# Binder design against Lipoprotein

Target (Lipoprotein): MRLLLRIAATAPLLCMAISGCANGRERTDMNMQEAAVRADGILDAVLKEIEPEVQWTHGPTTTGTCDVTRRRAVMTIVSAERRGSFLGVVDRFWRKSGYRIKAVNNDEDVPAIFAQTKDGFGVTLIVGGEGQAFFEVDSPCVKKSEVADSTTRPNGPSYPGLENLPRPNVHSDFWSARAS

Starting binder: MSEEFKKLLEEALKEMEEQGIDIEKVKKIAEESENDKEAIINILLYLFQNYKAGEPIPVYFMFTDFLRSR

Predicted starting complex, target first:
Amino acid sequence: MRLLLRIAATAPLLCMAISGCANGRERTDMNMQEAAVRADGILDAVLKEIEPEVQWTHGPTTTGTCDVTRRRAVMTIVSAERRGSFLGVVDRFWRKSGYRIKAVNNDEDVPAIFAQTKDGFGVTLIVGGEGQAFFEVDSPCVKKSEVADSTTRPNGPSYPGLENLPRPNVHSDFWSARAS
Amino acid sequence: MSEEFKKLLEEALKEMEEQGIDIEKVKKIAEESENDKEAIINILLYLFQNYKAGEPIPVYFMFTDFLRSR
């Protein structure tokens, strides 16, 4: 229980660095809608960096007490042989963008990259066991507001309102290739 | 569900609850999954779809450490 003991045992470690004694840290210069637009821009940038282009769809947008999260799912089938290349493109781009890499896990089943932008947005790539890449961008604590759906049109299939997104279903000669 | 995973899940549920995650949905996902690996994957996808990444990160490493040790 290495991580749980460090995190669960005390409030000072996890809460102090980001929230701790400063738990009233709502940003007054941004609301949830503005943060969602910023998150859309972060997602647009990383997906544009991936060559050849992958197709994606919107995942759920969710709000917490003082934050908003935008999500996108890659619908292009990324083969086991191409998964490392896919993760590598994202890792290099986020580092080049000046993001702080919080963790990289090369797990065989559920690899992930966790990063943070200079202005405090969390950015995450996680690849599920079925090979689906999932991007998530979460805001810092901001002013509460209504949040509209993203205006960015997906370049892949669209599933508005679905709780469970389909598995990847778009073939790419490059990304879906298997070793032979 | 293996005994080793049941123990891990108990610990993970405490972590999730401390972070404000709805652990009743997580318990249901675990109960409905065919095996430990499927349960871990389904729980992690649920967490990432419903909570910001910072909240599930400790649980993610608990679960991936378990998968790596098998």
């Amino acid at each position: 229980m290495r991580l749980l003991l460090r995190i669960a045992a005390t409030a000072p470690l996890l809460c102090m660095a980001i929230s701790g004694c400063a738990n009233g840290r709502e940003r007054t210069d941004m609301n949830m809608q503005e943060a969602a637009v910023r998150a859309d821009g972060i997602l647009d940038a990383v997906l544009k960096e991936i060559e050849p282009e992958v197709q994606w769809t919107h995942g759920p947008t969710t709000t917490g007490t003082c934050d908003v999260t935008r999500r996108r799912a890659v619908m292009t089938i990324v083969s086991a042989e191409r998964r490392g290349s896919f993760l590598g493109v994202v890792d290099r781009f986020w580092r080049k963008s000046g993001y702080r890499i919080k963790a990289v896990n090369n797990d065989e089943d559920v690899p992930a990259i966790f990063a943070q932008t200079k202005d405090g947005f969390g950015v995450t790539l996680i690849v599920g066991g079925e090979g689906q890449a999932f991007f998530e961008v979460d805001s810092p604590c901001v002013k509460k507001s209504e949040v509209a759906d993203s205006t960015t049109r997906p370049n892949g299939p669209s599933y508005p309102g679905l709780e469970n997104l389909p598995r990847p279903n778009v073939h790419s000669d490059f990304w879906s290739a298997r070793a032979s | 569900m293996s005994e080793e995973f049941k123990k891990l899940l108990e610990e993970a549920l405490k972590e999730m609850e401390e972070q404000g995650i709805d652990i009743e949905k997580v318990k249901k996902i675990a109960e409905e999954s065919e095996n430990d690996k499927e349960a871990i994957i389904n729980i992690l996808l649920y967490l990432f779809q419903n909570y910001k990444a910072g909240e599930p990160i400790p649980v993610y490493f608990m679960f991936t450490d378990f998968l790596r040790s098998r």

All structures and binding effects described here are predicted by computation, not measured in the laboratory.

## Trial 1: Gln49Asp

Binder Gln49, in helix 3, packs against target Phe134 and makes a backbone hydrogen bond to target Arg71. With Asp here, the binder is predicted to bind far less strongly than its parent, the best design so far. No reliable binding pose emerges. A short, charged side chain probably suits the aromatic surface poorly.

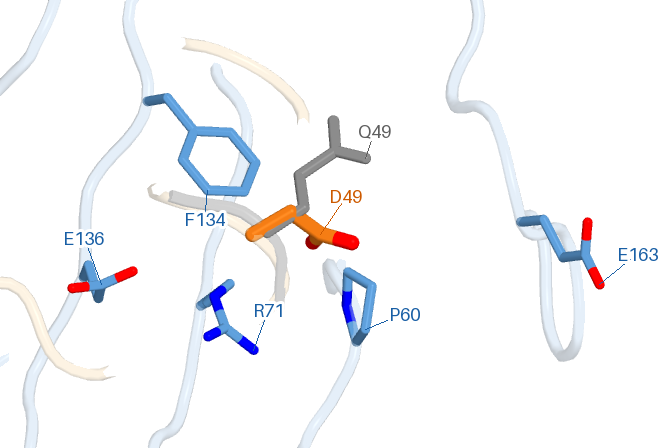
Gln49Asp overlaid on the parent's pose near target Arg71 and Phe134, with the old side chain gray, the new one orange and target residues blue. These views use one predicted model apiece and draw its polar contacts as dashes; the text goes by what most predictions agree on, which may be fewer bonds.

## Trial 2: Gln49Met

The same Gln49, beside target Phe134 and Arg71, becomes Met. Following this replacement, the binder is expected to bind much more tightly. The pose shifts, and Met49 keeps both contacts while adding target Pro60, Tyr159, Leu165 and Pro166. A flexible, nonpolar chain likely fits this hydrophobic patch better than an amide. This variant becomes the parent.

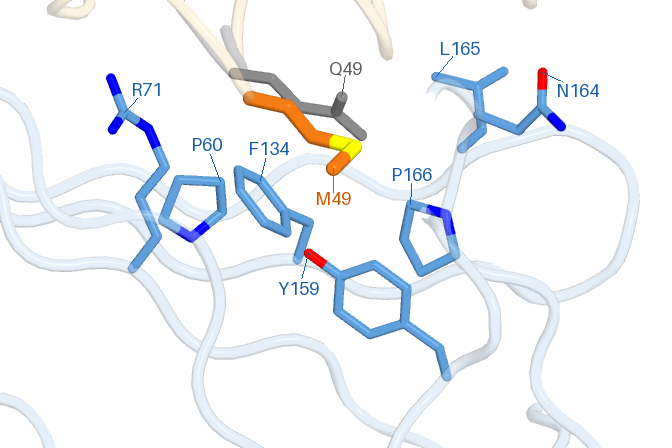
Gln49Met with target Pro60, Phe134, Tyr159, Leu165 and Pro166.

## Trial 3: Tyr60Phe

Binder Tyr60, in helix 4, lies against target Asn105, Val110, Ala112, Phe114 and Ile126, and hydrogen-bonds to Asn105 and the Val110 backbone. The Phe variant is predicted to show much weaker binding than the parent. It retains most of the packing but loses the Val110 contact and both hydrogen bonds, suggesting that the hydroxyl helps anchor this parent.

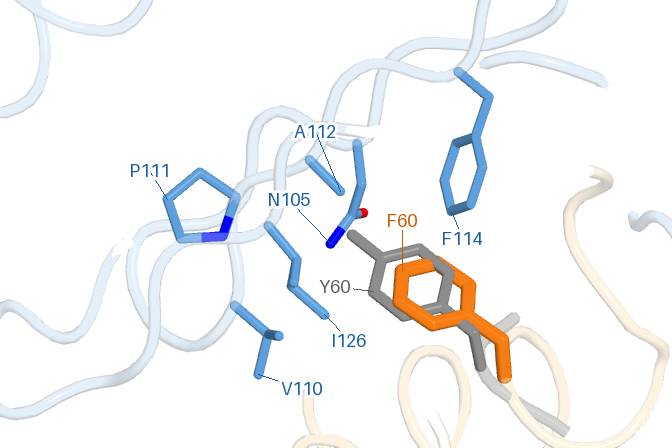
Tyr60Phe with target Asn105, Val110, Ala112, Phe114 and Ile126.

## Trial 4: Tyr51Phe

Binder Tyr51, in the loop between helices 3 and 4, makes a backbone hydrogen bond to target Arg71. After replacement with Phe, predicted affinity is lower. That bond survives, but binder Ile41 and Leu45 lose touch with target Gly128, and binder Lys52 stops packing on target Asp67. The local contacts do not explain the loss, which may be indirect.

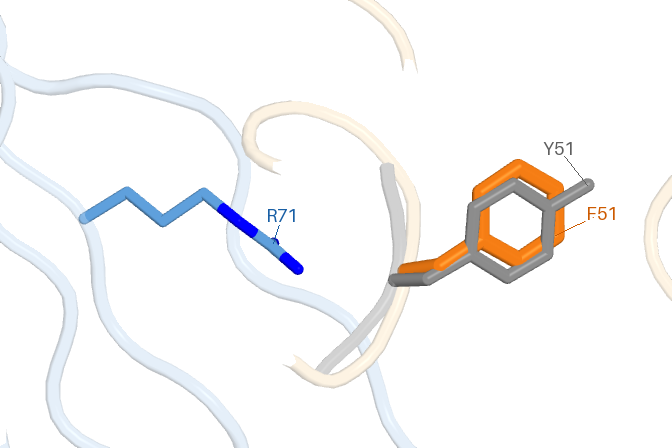
Tyr51Phe beside target Arg71.

## Trial 5: Leu45Tyr

Binder Leu45, in helix 3, touches target Gly128, Gln132 and Leu165. In modelled binding, the Tyr variant is essentially unchanged. Tyr45 instead packs against target Phe134 and hydrogen-bonds to the Leu165 backbone. Helix 4 gains contacts while helix 3 loses others, and the changes apparently cancel. The parent keeps Leu45.

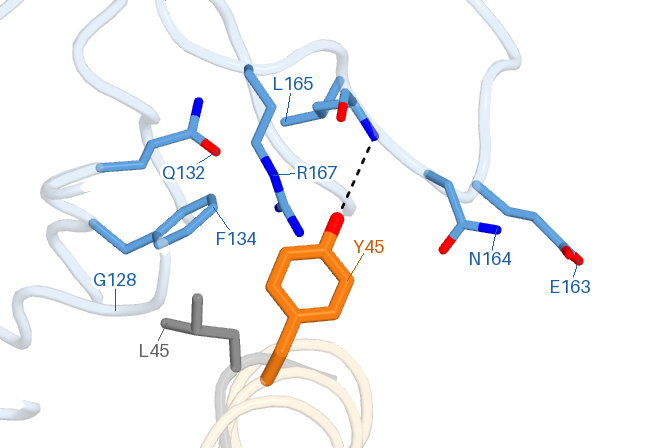
Leu45Tyr with target Gly128, Gln132, Phe134 and Leu165.

## Trial 6: Ile41Leu

Binder Ile41, in helix 3, rests on target Val110, Gly128 and Gly129. If it is replaced by Leu, the binder is predicted to bind less strongly. Leu41 still reaches Val110 and Gly129, but both it and binder Leu45 lose Gly128. Isoleucine's branching near the backbone may fit this glycine surface more closely.

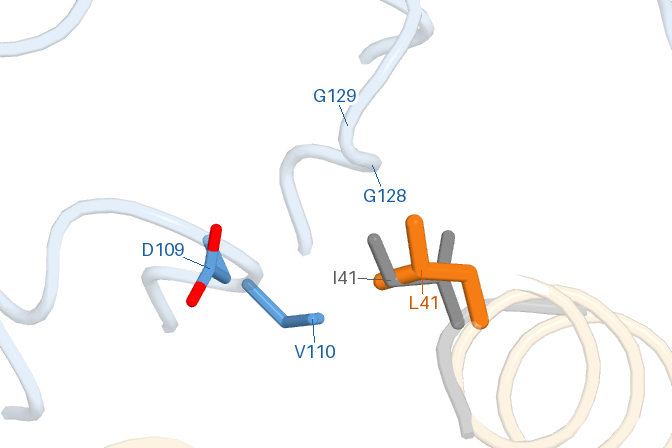
Ile41Leu with target Val110, Gly128 and Gly129.

## Trial 7: Tyr60Val

Binder Tyr60, which packs and hydrogen-bonds in the site around target Asn105, Val110 and Phe114, becomes Val. Following this replacement, the binder is expected to bind far less tightly. The model cannot place it confidently on the target. Valine lacks both ring and hydroxyl and is probably too small to fill the site.

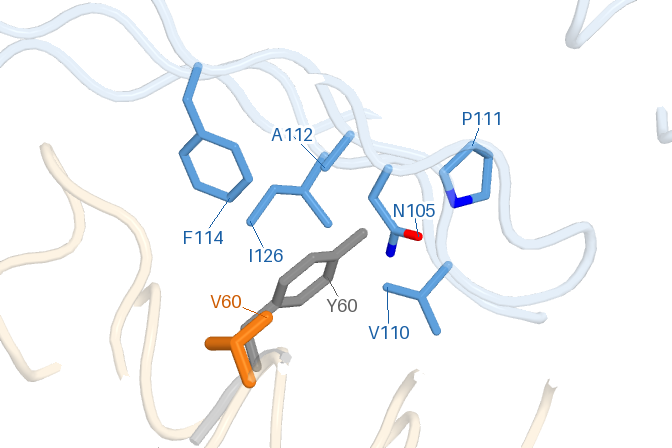
Tyr60Val with target Asn105, Val110, Ala112 and Phe114.

## Trial 8: Leu45Tyr/Gly54Gln/Tyr60Phe

In the parent, Leu45 touches target Gly128, Gln132 and Leu165, Gly54 in helix 4 has no stable target contact, and Tyr60 occupies the site by target Asn105 and Phe114. The triple variant is predicted to show stronger binding than the parent.

The pose shifts. Gln54 hydrogen-bonds to target Lys102 and Thr124 and the backbones of Ala115 and Val123, and packs on Phe114 and Gly122. Tyr45 again engages target Phe134 and the Leu165 backbone, while Phe60 packs without hydrogen bonds. Separately, Leu45Tyr is neutral and Tyr60Phe very costly in the predictions, so the new polar network plausibly compensates. Gly54Gln is not tested alone, however, and the gain belongs to the combination. All three replacements carry forward.

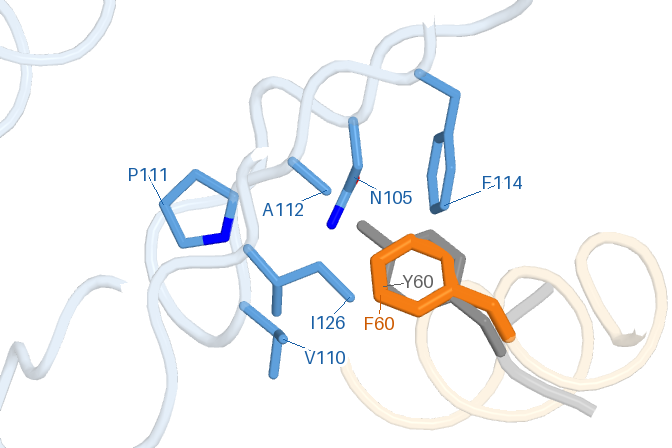
Tyr60Phe in the triple variant, with target Asn105, Val110, Ala112 and Phe114.

## Trial 9: Glu55Asp/Phe66Trp/Arg68Lys

All three binder positions lie in helix 4. Glu55 and Phe66 make no lasting target contact, while Arg68 forms a salt bridge with target Asp107. After these replacements, predicted affinity is much lower. Lys68 touches Asp107 without the bridge, and Asp55 and Trp66 remain out of contact. The binder's loop also loses its bonds to target Arg71 and Asp67. The lost bonds may contribute, but no single replacement can be blamed.

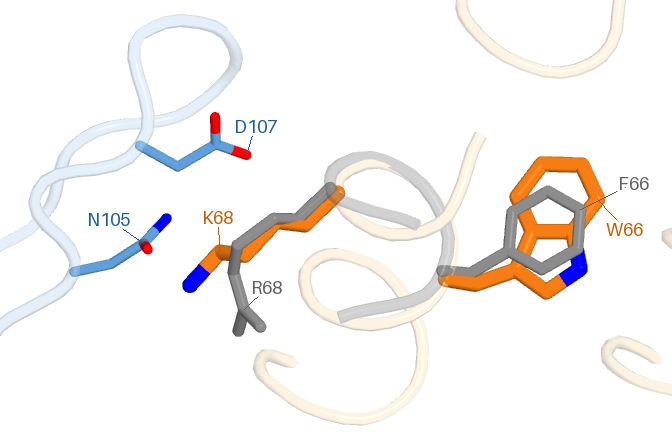
Arg68Lys and Phe66Trp, with target Asn105 and Asp107.

## Trial 10: Asp36Pro

Binder Asp36, in helix 3, has no persistent contact with the target. In modelled binding, the Pro variant is severely impaired. Pro36 makes no contact either, but binder Tyr45 loses its hydrogen bond to target Leu165. Proline restricts the backbone and lacks an amide hydrogen, so it may disturb how helix 3 sits.

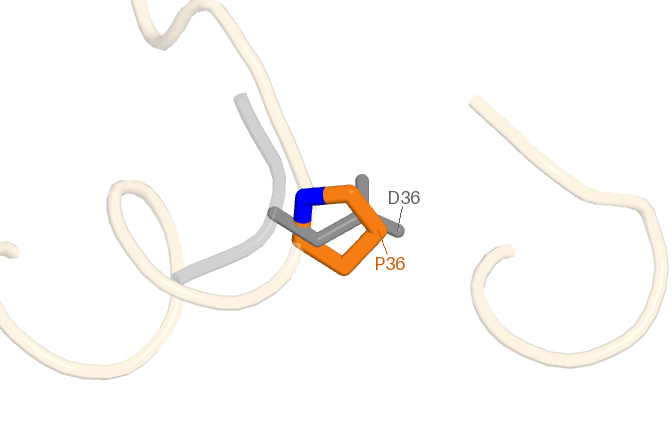
Asp36Pro, with no target residue close enough to draw.

## Trial 11: Glu55Asp

Binder Glu55, which has no stable target contact, is now replaced on its own. With Asp here, the binder is predicted to bind less strongly. The contacts stay the same and offer no explanation. Aspartate's lower helix propensity is one possibility.

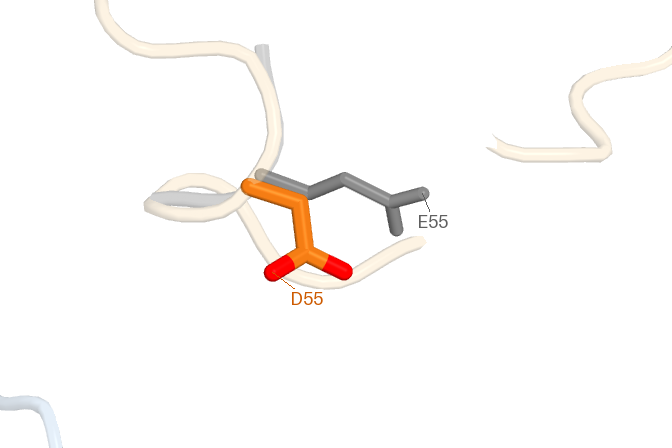
Glu55Asp, with no target residue in drawing range.

## Trial 12: Ala53Lys

Binder Ala53, in helix 4, sits against target Thr124 and makes a backbone hydrogen bond to target Glu136. Following replacement with Lys, the binder is expected to bind much less tightly. No dependable pose is found. Despite the acidic neighbor, there is probably too little room for a long, charged side chain.

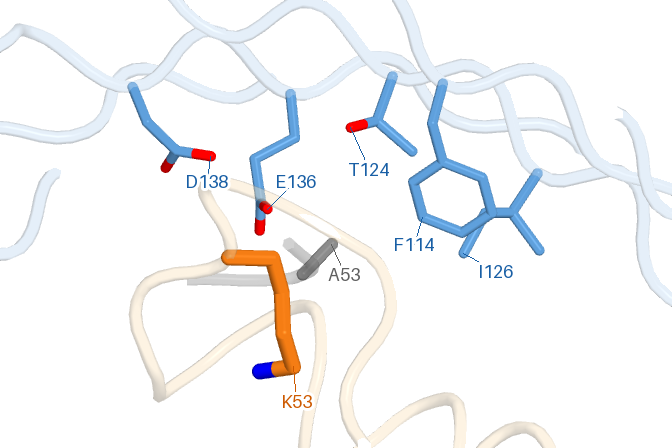
Ala53Lys with target Phe114, Thr124, Ile126, Glu136 and Asp138.

## Trial 13: Arg68Gly

Binder Arg68 packs against target Asp107 and pairs with its charge. The Gly variant is predicted to show far weaker binding than the parent. Gly68 only grazes Asp107, and binder Tyr45 loses its hydrogen bond to target Leu165. Losing the salt bridge is a likely cause, and glycine may also loosen the helix.

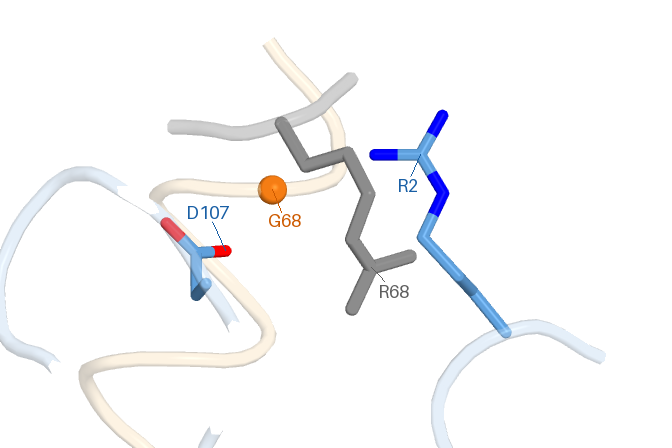
Arg68Gly with target Arg2 and Asp107.

## Trial 14: Lys52Glu

Binder Lys52, in the loop, forms salt bridges with target Asp67 and Asp138. After replacement with Glu, predicted affinity is far lower. Glu52 stays close to both aspartates, so attraction presumably turns into repulsion. The bridge from binder Arg68 to target Asp107 also disappears.

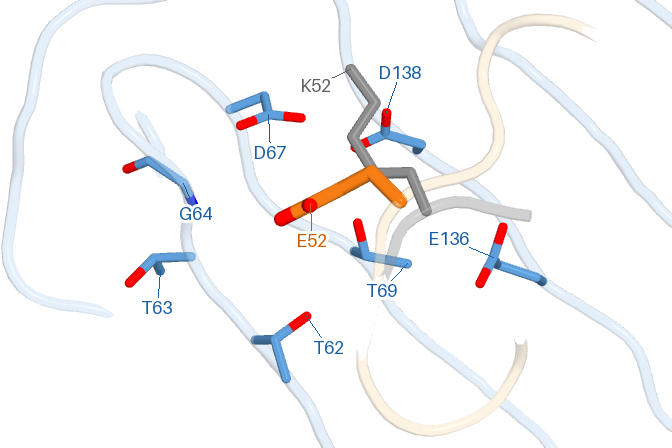
Lys52Glu with target Asp67, Glu136 and Asp138.

## Trial 15: Pro56Ile

Binder Pro56, in helix 4, makes no steady contact with the target. In modelled binding, the Ile variant is improved. Ile56 also stays out of contact. Binder Arg68 gains a hydrogen bond to target Asn105, but Gln54 loses some contacts and Glu55 approaches the like-charged target Asp67. These mixed changes do not explain the gain, though removing proline may let the helix settle better. The replacement is kept.

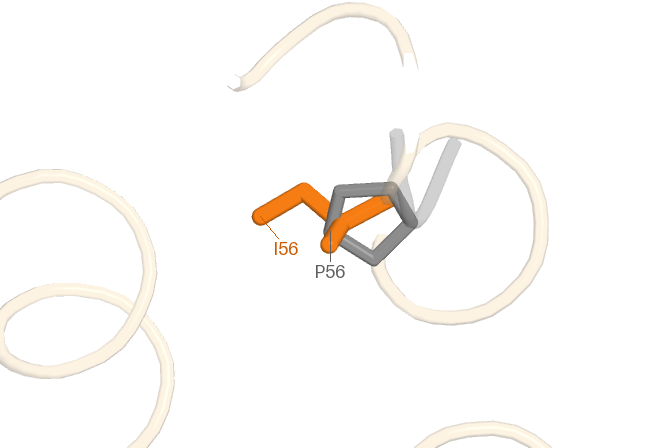
Pro56Ile, with no target residue near enough to show.

## Resulting design

The best design carries Leu45Tyr/Gln49Met/Gly54Gln/Pro56Ile/Tyr60Phe. It is predicted to bind far more strongly than the starting binder, with a confidently modelled interface.

Final binder: MSEEFKKLLEEALKEMEEQGIDIEKVKKIAEESENDKEAIINILYYLFMNYKAQEIIPVFFMFTDFLRSR

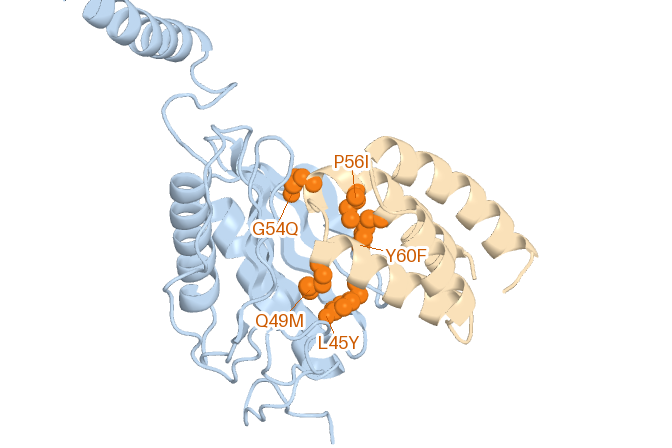
The final complex, with the target pale blue, the binder pale orange and side chains that differ from the start as orange spheres.

## What the predictions favor

The predictions favor nonpolar packing on two target patches. Binder position 49 does best with Met against target Pro60 and Phe134, while neighboring position 45 accepts Leu or Tyr. Position 60 needs an aromatic ring near target Phe114, which binder Ile57 and Phe61 also cover. Phe60 succeeds only in combination with Tyr45 and Gln54, the latter hydrogen-bonding around target Lys102 and Thr124.

Positive side chains suit the target's acidic loops: binder Lys52 by target Asp67 and Asp138, and binder Arg68 by target Asp107. Backbone hydrogen bonds from binder residues 48, 49 and 51 to target Arg71, and from Ala53 to target Glu136, link helix 3, the loop and helix 4 to the target's strands.

The predictions argue against acidic residues at binder positions 49 and 52, a long side chain such as Lys at 53, a small one at 60, Gly at 68 and Pro at 36. They also prefer Ile over Pro at 56, and show a cost even for the conservative replacements Ile41Leu, Tyr51Phe and Glu55Asp.